The target is an AsnC family transcriptional regulator from a Paracoccaceae bacterium.

Target sequence: MYSLDDIDRRLLAALQTDAQLTSEQLGDHLGLSASQAGRRRHKLDTTGYITGYAAQLNPARLGLSIQAFVQVHLNRHSAEHSKALAQLIARQPEIVSAWALTGEADYLLRVYCAALDDLNRLIQETLLTHPNVARVHSQIVMNQTKADAPLPMAHD

Starting minibinder sequence: QSFNPSSDSKEGLLAQALFLSEEIHDILGSPKKSKEYYKEAKAMVNKGATLEEIKELYEKYIQ

Structure prediction before any mutation:
Amino acid sequence: MYSLDDIDRRLLAALQTDAQLTSEQLGDHLGLSASQAGRRRHKLDTTGYITGYAAQLNPARLGLSIQAFVQVHLNRHSAEHSKALAQLIARQPEIVSAWALTGEADYLLRVYCAALDDLNRLIQETLLTHPNVARVHSQIVMNQTKADAPLPMAHD
Amino acid sequence: QSFNPSSDSKEGLLAQALFLSEEIHDILGSPKKSKEYYKEAKAMVNKGATLEEIKELYEKYIQ
Repeated sequence: MYSLDDIDRRLLAALQTDAQLTSEQLGDHLGLSASQAGRRRHKLDTTGYITGYAAQLNPARLGLSIQAFVQVHLNRHSAEHSKALAQLIARQPEIVSAWALTGEADYLLRVYCAALDDLNRLIQETLLTHPNVARVHSQIVMNQTKADAPLPMAHD
Repeated sequence: QSFNPSSDSKEGLLAQALFLSEEIHDILGSPKKSKEYYKEAKAMVNKGATLEEIKELYEKYIQ
């Protein structure tokens, strides 16, 4: 696996803030030529440190007024049952993220919906009807106090 | 974007109804009764029901 140096870490930090930076702009940030910055960026792309680029969207402008975290508790824990639920979760466009967790809840889902009725429908008709789901508890986000911040760059 | 549920607002009462519907399922194990509660509670809220009336409905469901 390719190992990061300090310049690579600074390049990744800059891209997490503005992914539209050109190789020239990255070079200016890092004390590199545009060519050197471009080669480093390309290598980080091809070695899998950078997994992709995507626009960040405003949910309110899209009519997605409900953001919720949904905790799911399972009846049983097996690879077969976990795979079936993971496939169901993956098919739901309202579920934008999902995590299998340690602790009391087995899964945590991040959900965006237009209205509470849509959230209720997801819970009642998709989640609670699944044979492996024991309980569902939802928490509606009142206010997101911190956005998805850049990942921290560890230093040697 | 913020969601500010006051127990006095329609939106706040619906959020409470959602919470109580989840509690109904925790107690009864019935997705059908949880869904029915939310539908009935929502109809009550649309007609001006109070939080107390929604909680009374909840109590009837879990008896």

All structures and binding changes described here are computed predictions, with nothing measured in the lab.

Problem: What impact does L18I have on the binder's predicted binding strength?

Solution: Predicted binding strength increases. In the binder's first helix, L18 rests against target L119 and N120, whereas I18 meets L116 and N120. Isoleucine branches closer to the backbone, which may suit this helical surface better. Nearby, binder E22 gains contact with target I123 and V136, and binder D26 trades its hydrogen bond to H137 for a salt bridge with R135. This variant becomes the parent sequence, the best design so far and the basis for the next trial.

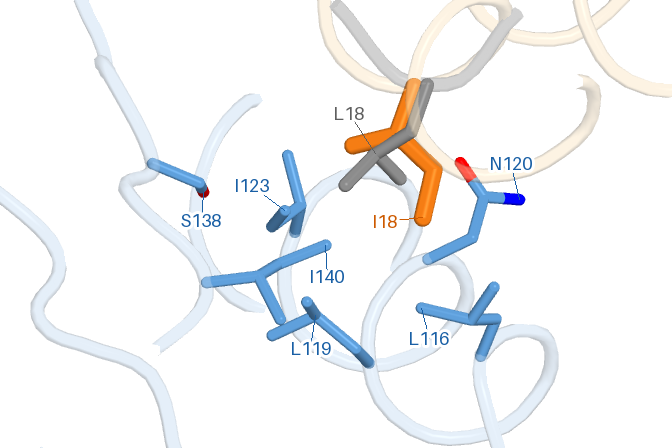
L18I beside target L116, L119 and N120, with the old side chain in gray, the new one in orange and target residues in blue. Dashes in these pictures mark polar contacts in a single prediction; the text goes by what most predictions agree on, which may be fewer bonds.

Problem: Would P5L be expected to mature affinity?

Solution: No, predicted affinity stays about flat. In the binder's opening loop, P5 only grazes target M142. Leucine makes fuller hydrophobic contact, but to no evident benefit, and P5 stays.

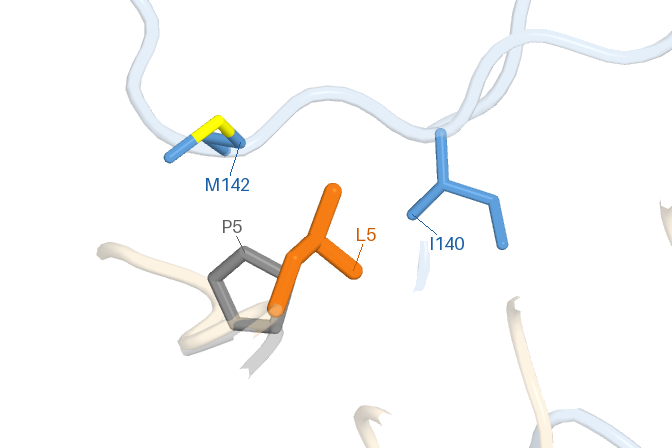
P5L with target I140 and M142.

Problem: The E11D variant and the parent sequence are predicted to bind about equally. True or false?

Solution: False; the variant is predicted to bind better. E11, in the first helix, hardly reaches target L116, while D11 sits against it. Binder N4 also picks up contact with target M142. Aspartate is no natural partner for leucine, so the gain may reflect a closer fit from the shorter side chain. E11D is carried forward.

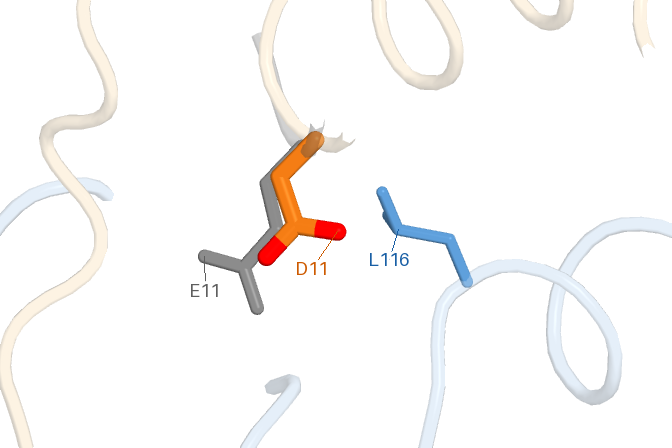
E11D with target L116.

Problem: How does F3W affect modelled binding strength?

Solution: Modelled binding is essentially unaffected. From the opening loop, F3 lies against the hydrophobic target residues I66, L116 and I140, and its backbone hydrogen-bonds to that of M142. Tryptophan preserves all of this, so its larger ring seems tolerated without adding anything. F3 stays.

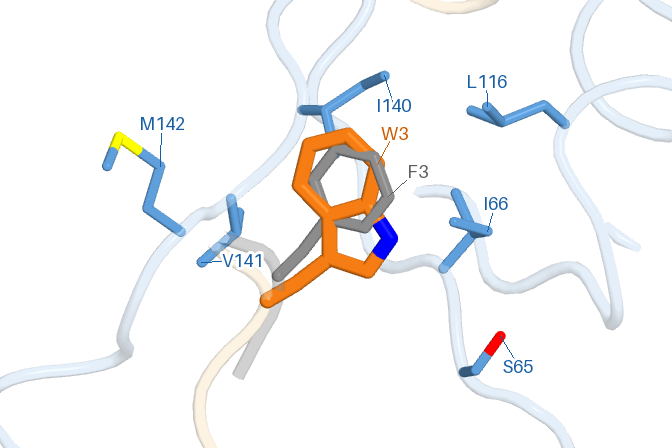
F3W among target I66, L116, I140 and M142.

Problem: Would Q1L count as an affinity-maturing change in the predictions?

Solution: No, computed affinity holds level. At the binder's N-terminus, Q1 touches target S65 and hydrogen-bonds to its backbone. Leucine gives up that bond and spreads over A60, S65, Q67 and Y112. The exchange may be even, or a mobile chain end may simply matter little. Q1 is retained.

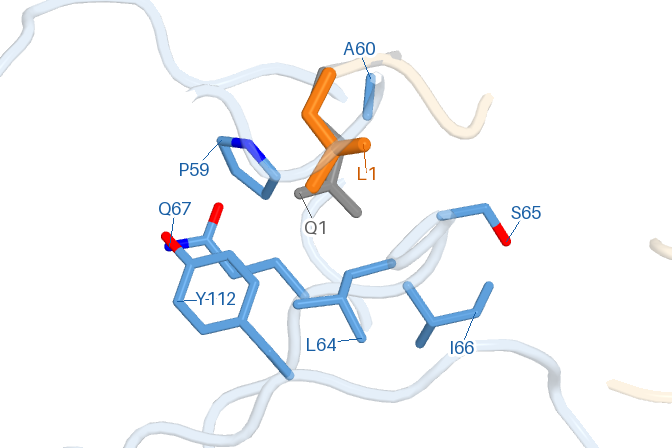
Q1L near target A60, S65, Q67 and Y112.

Problem: The S34H variant and the parent sequence have about equal predicted affinity. True or false?

Solution: False; the variant is predicted to bind worse. S34, in the second helix, hydrogen-bonds to target Q124. Histidine also makes that bond and leans on Q124 and L128, but its neighbors lose out. Binder P31 leaves L128, and binder K35, though now resting on Q124, loses its backbone hydrogen bond to that residue and its salt bridge with E125. The ring probably crowds this helix, and serine stays.

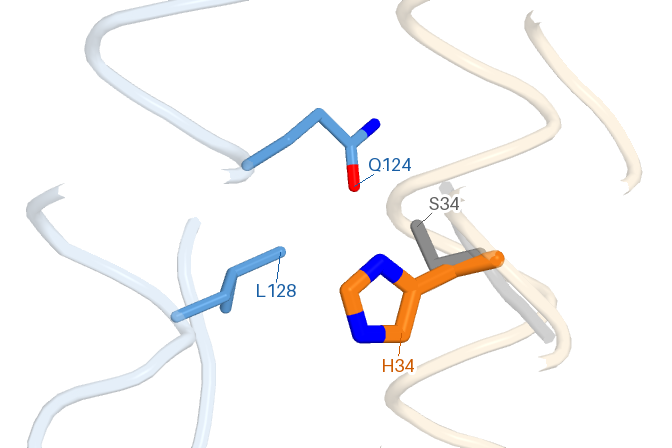
S34H with target Q124 and L128.

Problem: What does E22M do to predicted binding strength?

Solution: Predicted binding strength falls sharply. From the first helix, E22 touches target I123, V136, H137 and S138, and hydrogen-bonds to both the side chain and the backbone of S138. Methionine has similar reach but cannot reproduce a carboxylate's hydrogen bonds. The variant cannot be placed reliably on the target, which suggests that E22 is a polar anchor. The change is rejected.

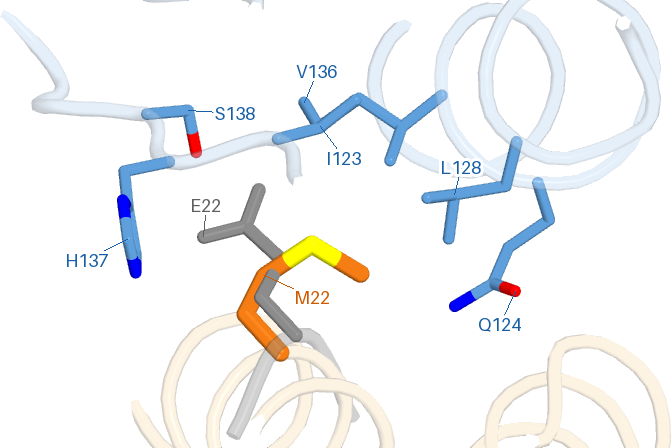
E22M near target I123, V136, H137 and S138.

Problem: Would E23D+E56A be expected to mature affinity?

Solution: Yes, predicted affinity improves. Position 23 is in the binder's first helix and position 56 in its third, and neither holds a lasting contact with the target before or after. The contacts do not explain the gain, and neither change can be credited alone. Both enter the parent sequence.

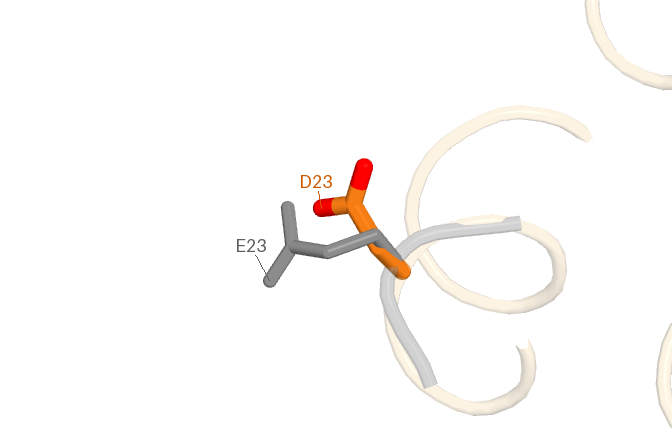
E23D, with no target residue close enough to be drawn.

Problem: The H25N variant and the parent sequence bind about equally in the predictions. True or false?

Solution: False; the variant has stronger predicted binding. H25, in the first helix, rests on target L128. The smaller asparagine instead hydrogen-bonds to the backbone of A134, on a target strand. Next door, binder D26 gives up its salt bridge with R135 and regains its contact and hydrogen bond with H137. A compact amide seems well matched to this stretch of backbone, and H25N is carried forward.

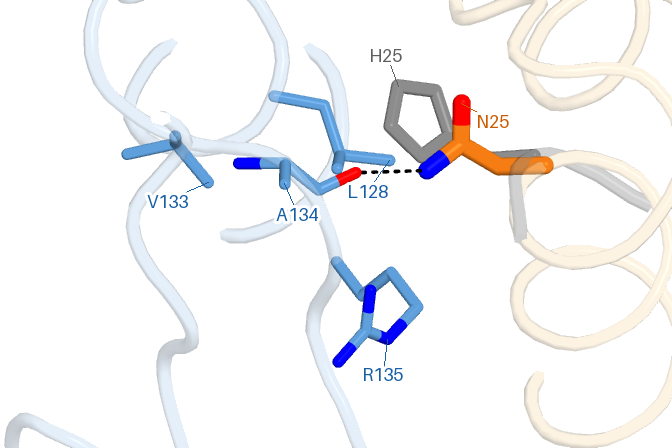
H25N with target L128, A134 and R135.

Problem: What impact does I18W have on computed binding strength?

Solution: Computed binding strength drops steeply. I18 fits against target L116 and N120, but with tryptophan there is no dependable model of the complex. The bulky ring probably cannot fit between the binder and target helices. I18 stays.

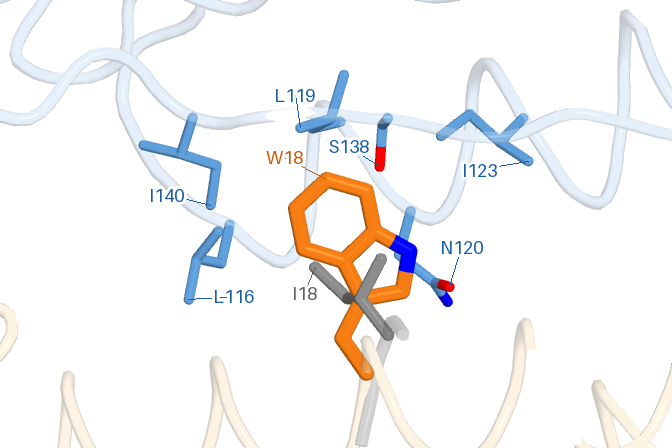
I18W near target L116, L119, N120 and I123.

Problem: Would Q1S+E36A mature predicted affinity?

Solution: No, predicted affinity hardly moves. In the current parent sequence, Q1 only brushes target A60 and N143, as does serine. Position 36, in the second helix, has no consistent target partner as either glutamate or alanine. Both sites look peripheral, and neither change is kept.

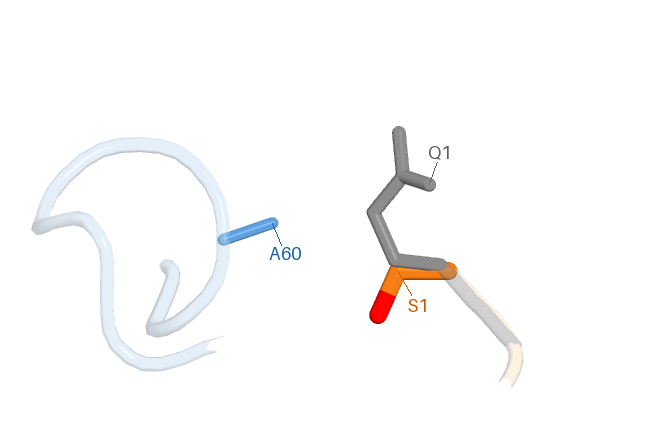
Q1S with target A60.

Problem: The I18L variant and the parent sequence are expected to bind about equally. True or false?

Solution: False; the variant is expected to bind worse. Restoring leucine keeps the contact with target N120 but swaps L116 for L119 and I123, while binder E22 loses touch with I123. This echoes the first trial and suggests that shape matters here, since the two side chains are the same size. Isoleucine remains.

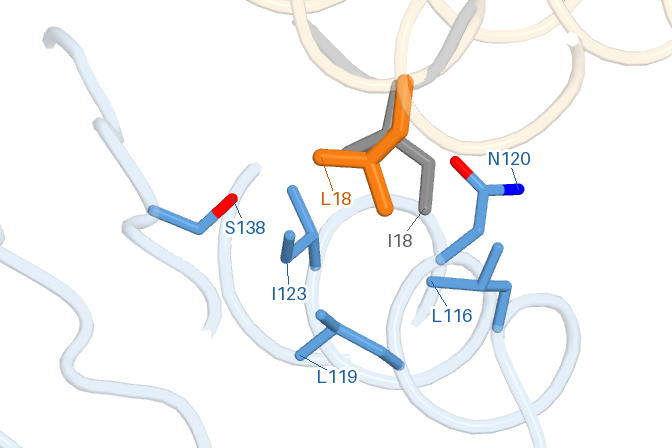
I18L among target L116, L119, N120 and I123.

Problem: How does N25R affect predicted binding strength?

Solution: Predicted binding weakens greatly. N25 hydrogen-bonds to the backbone of target A134. Arginine bonds to the backbone at L128, V133 and A134 and also lies against L128, yet binder D26 loses its contact and hydrogen bond with H137. The long side chain may disturb the local fit by more than its extra bonds repay. N25 stays.

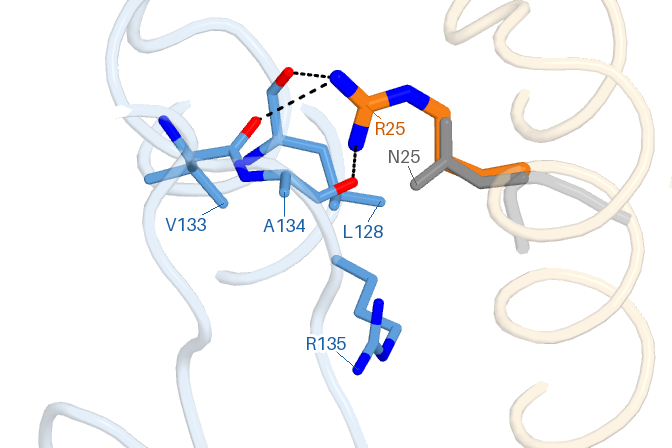
N25R with target L128, V133, A134 and R135.

Problem: Would S34R be expected to mature affinity?

Solution: No, it erodes predicted affinity. Arginine abandons serine's hydrogen bond to target Q124, bonding to N120 and touching I123 instead. Farther away, binder P5 gains contact with M142, but F3 loses its backbone bond to M142, I18 leaves N120 and F19 leaves I140. As with histidine, extra bulk seems to shift how the binder sits. S34 is retained.

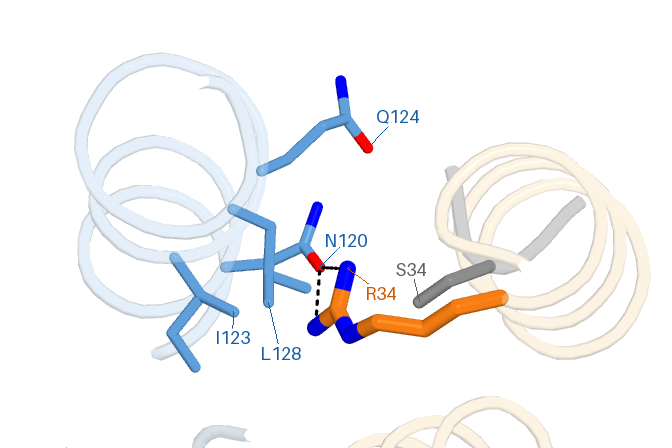
S34R with target N120, I123 and Q124.

Problem: The N25Y variant and the parent sequence have about equal modelled affinity. True or false?

Solution: False; modelled binding is far worse. Tyrosine covers target L128 and A134, and hydrogen-bonds to the backbone of V133 in place of A134. Binder D26 again loses H137, and binder K35 loses its packing against Q124. Their new salt bridges, with R135 and E125 respectively, evidently do not compensate. Histidine, arginine and tyrosine all trail asparagine here, which points to limited room. N25 stays.

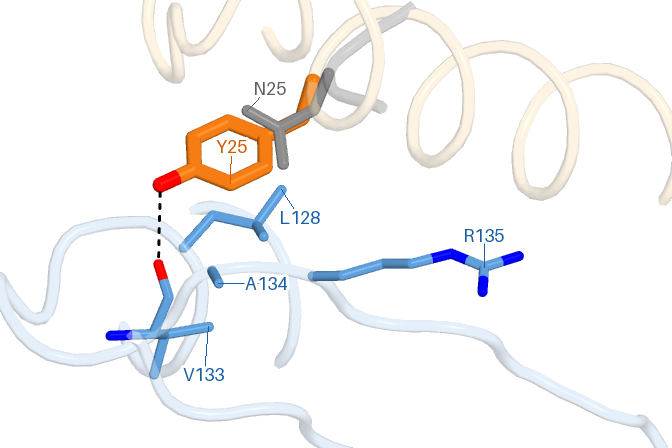
N25Y with target L128, V133, A134 and R135.

Problem: What does F3W do to predicted binding strength now that the parent sequence also carries E23D+E56A+H25N?

Solution: Predicted binding is again about the same. Like phenylalanine, tryptophan contacts target I66, L116 and I140 and keeps the backbone hydrogen bond with M142. Either ring seems to serve, and F3 stays.

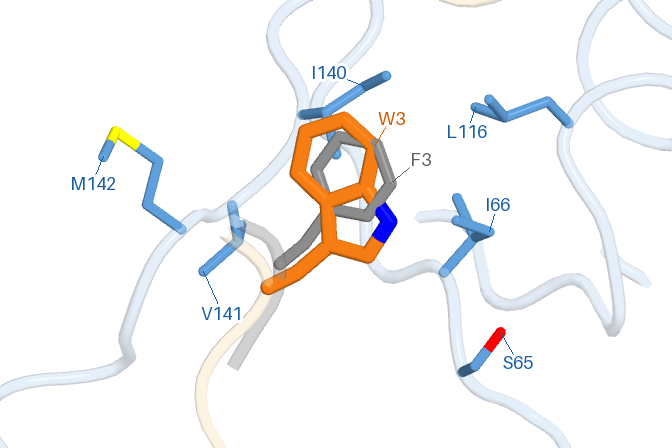
F3W in the updated parent sequence, with target I66, L116, I140 and M142.

The best design overall carries E11D+L18I+E23D+H25N+E56A. It is predicted to bind far better than the starting design, with a confidently modelled interface.

Final sequence: QSFNPSSDSKDGLLAQAIFLSEDINDILGSPKKSKEYYKEAKAMVNKGATLEEIKALYEKYIQ

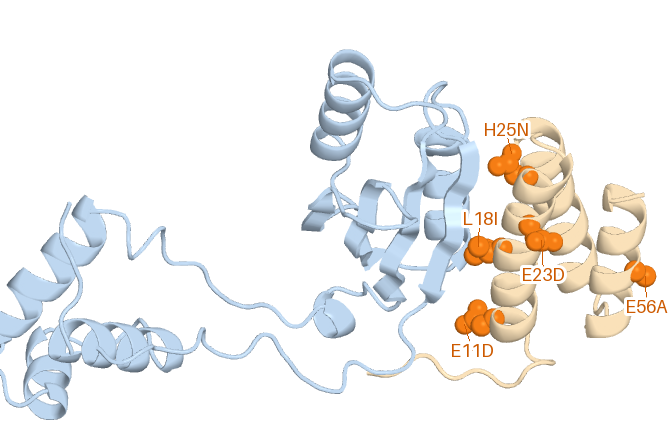
The whole final complex, with the target in pale blue, the binder in pale orange and the side chains that differ from the start as orange spheres.

Against this target, the predictions favor a close fit over added bulk. Around target L116, they favor an aromatic ring at binder position 3, aspartate over glutamate at 11, and isoleucine over leucine at 18. Along the target strand from A134 to S138, they favor well-placed polar groups: asparagine at 25 for the A134 backbone and glutamate at 22 for S138. Serine at 34 suits target Q124. Binder D26 against H137, and Y38 and K42 against D117, also contribute contacts, though no trial changes them.

The predictions disfavor replacing E22 with methionine and putting large side chains at 18, 25 or 34, even when those add contacts of their own. Extra hydrophobic contact at positions 1 and 5 brings no clear predicted gain.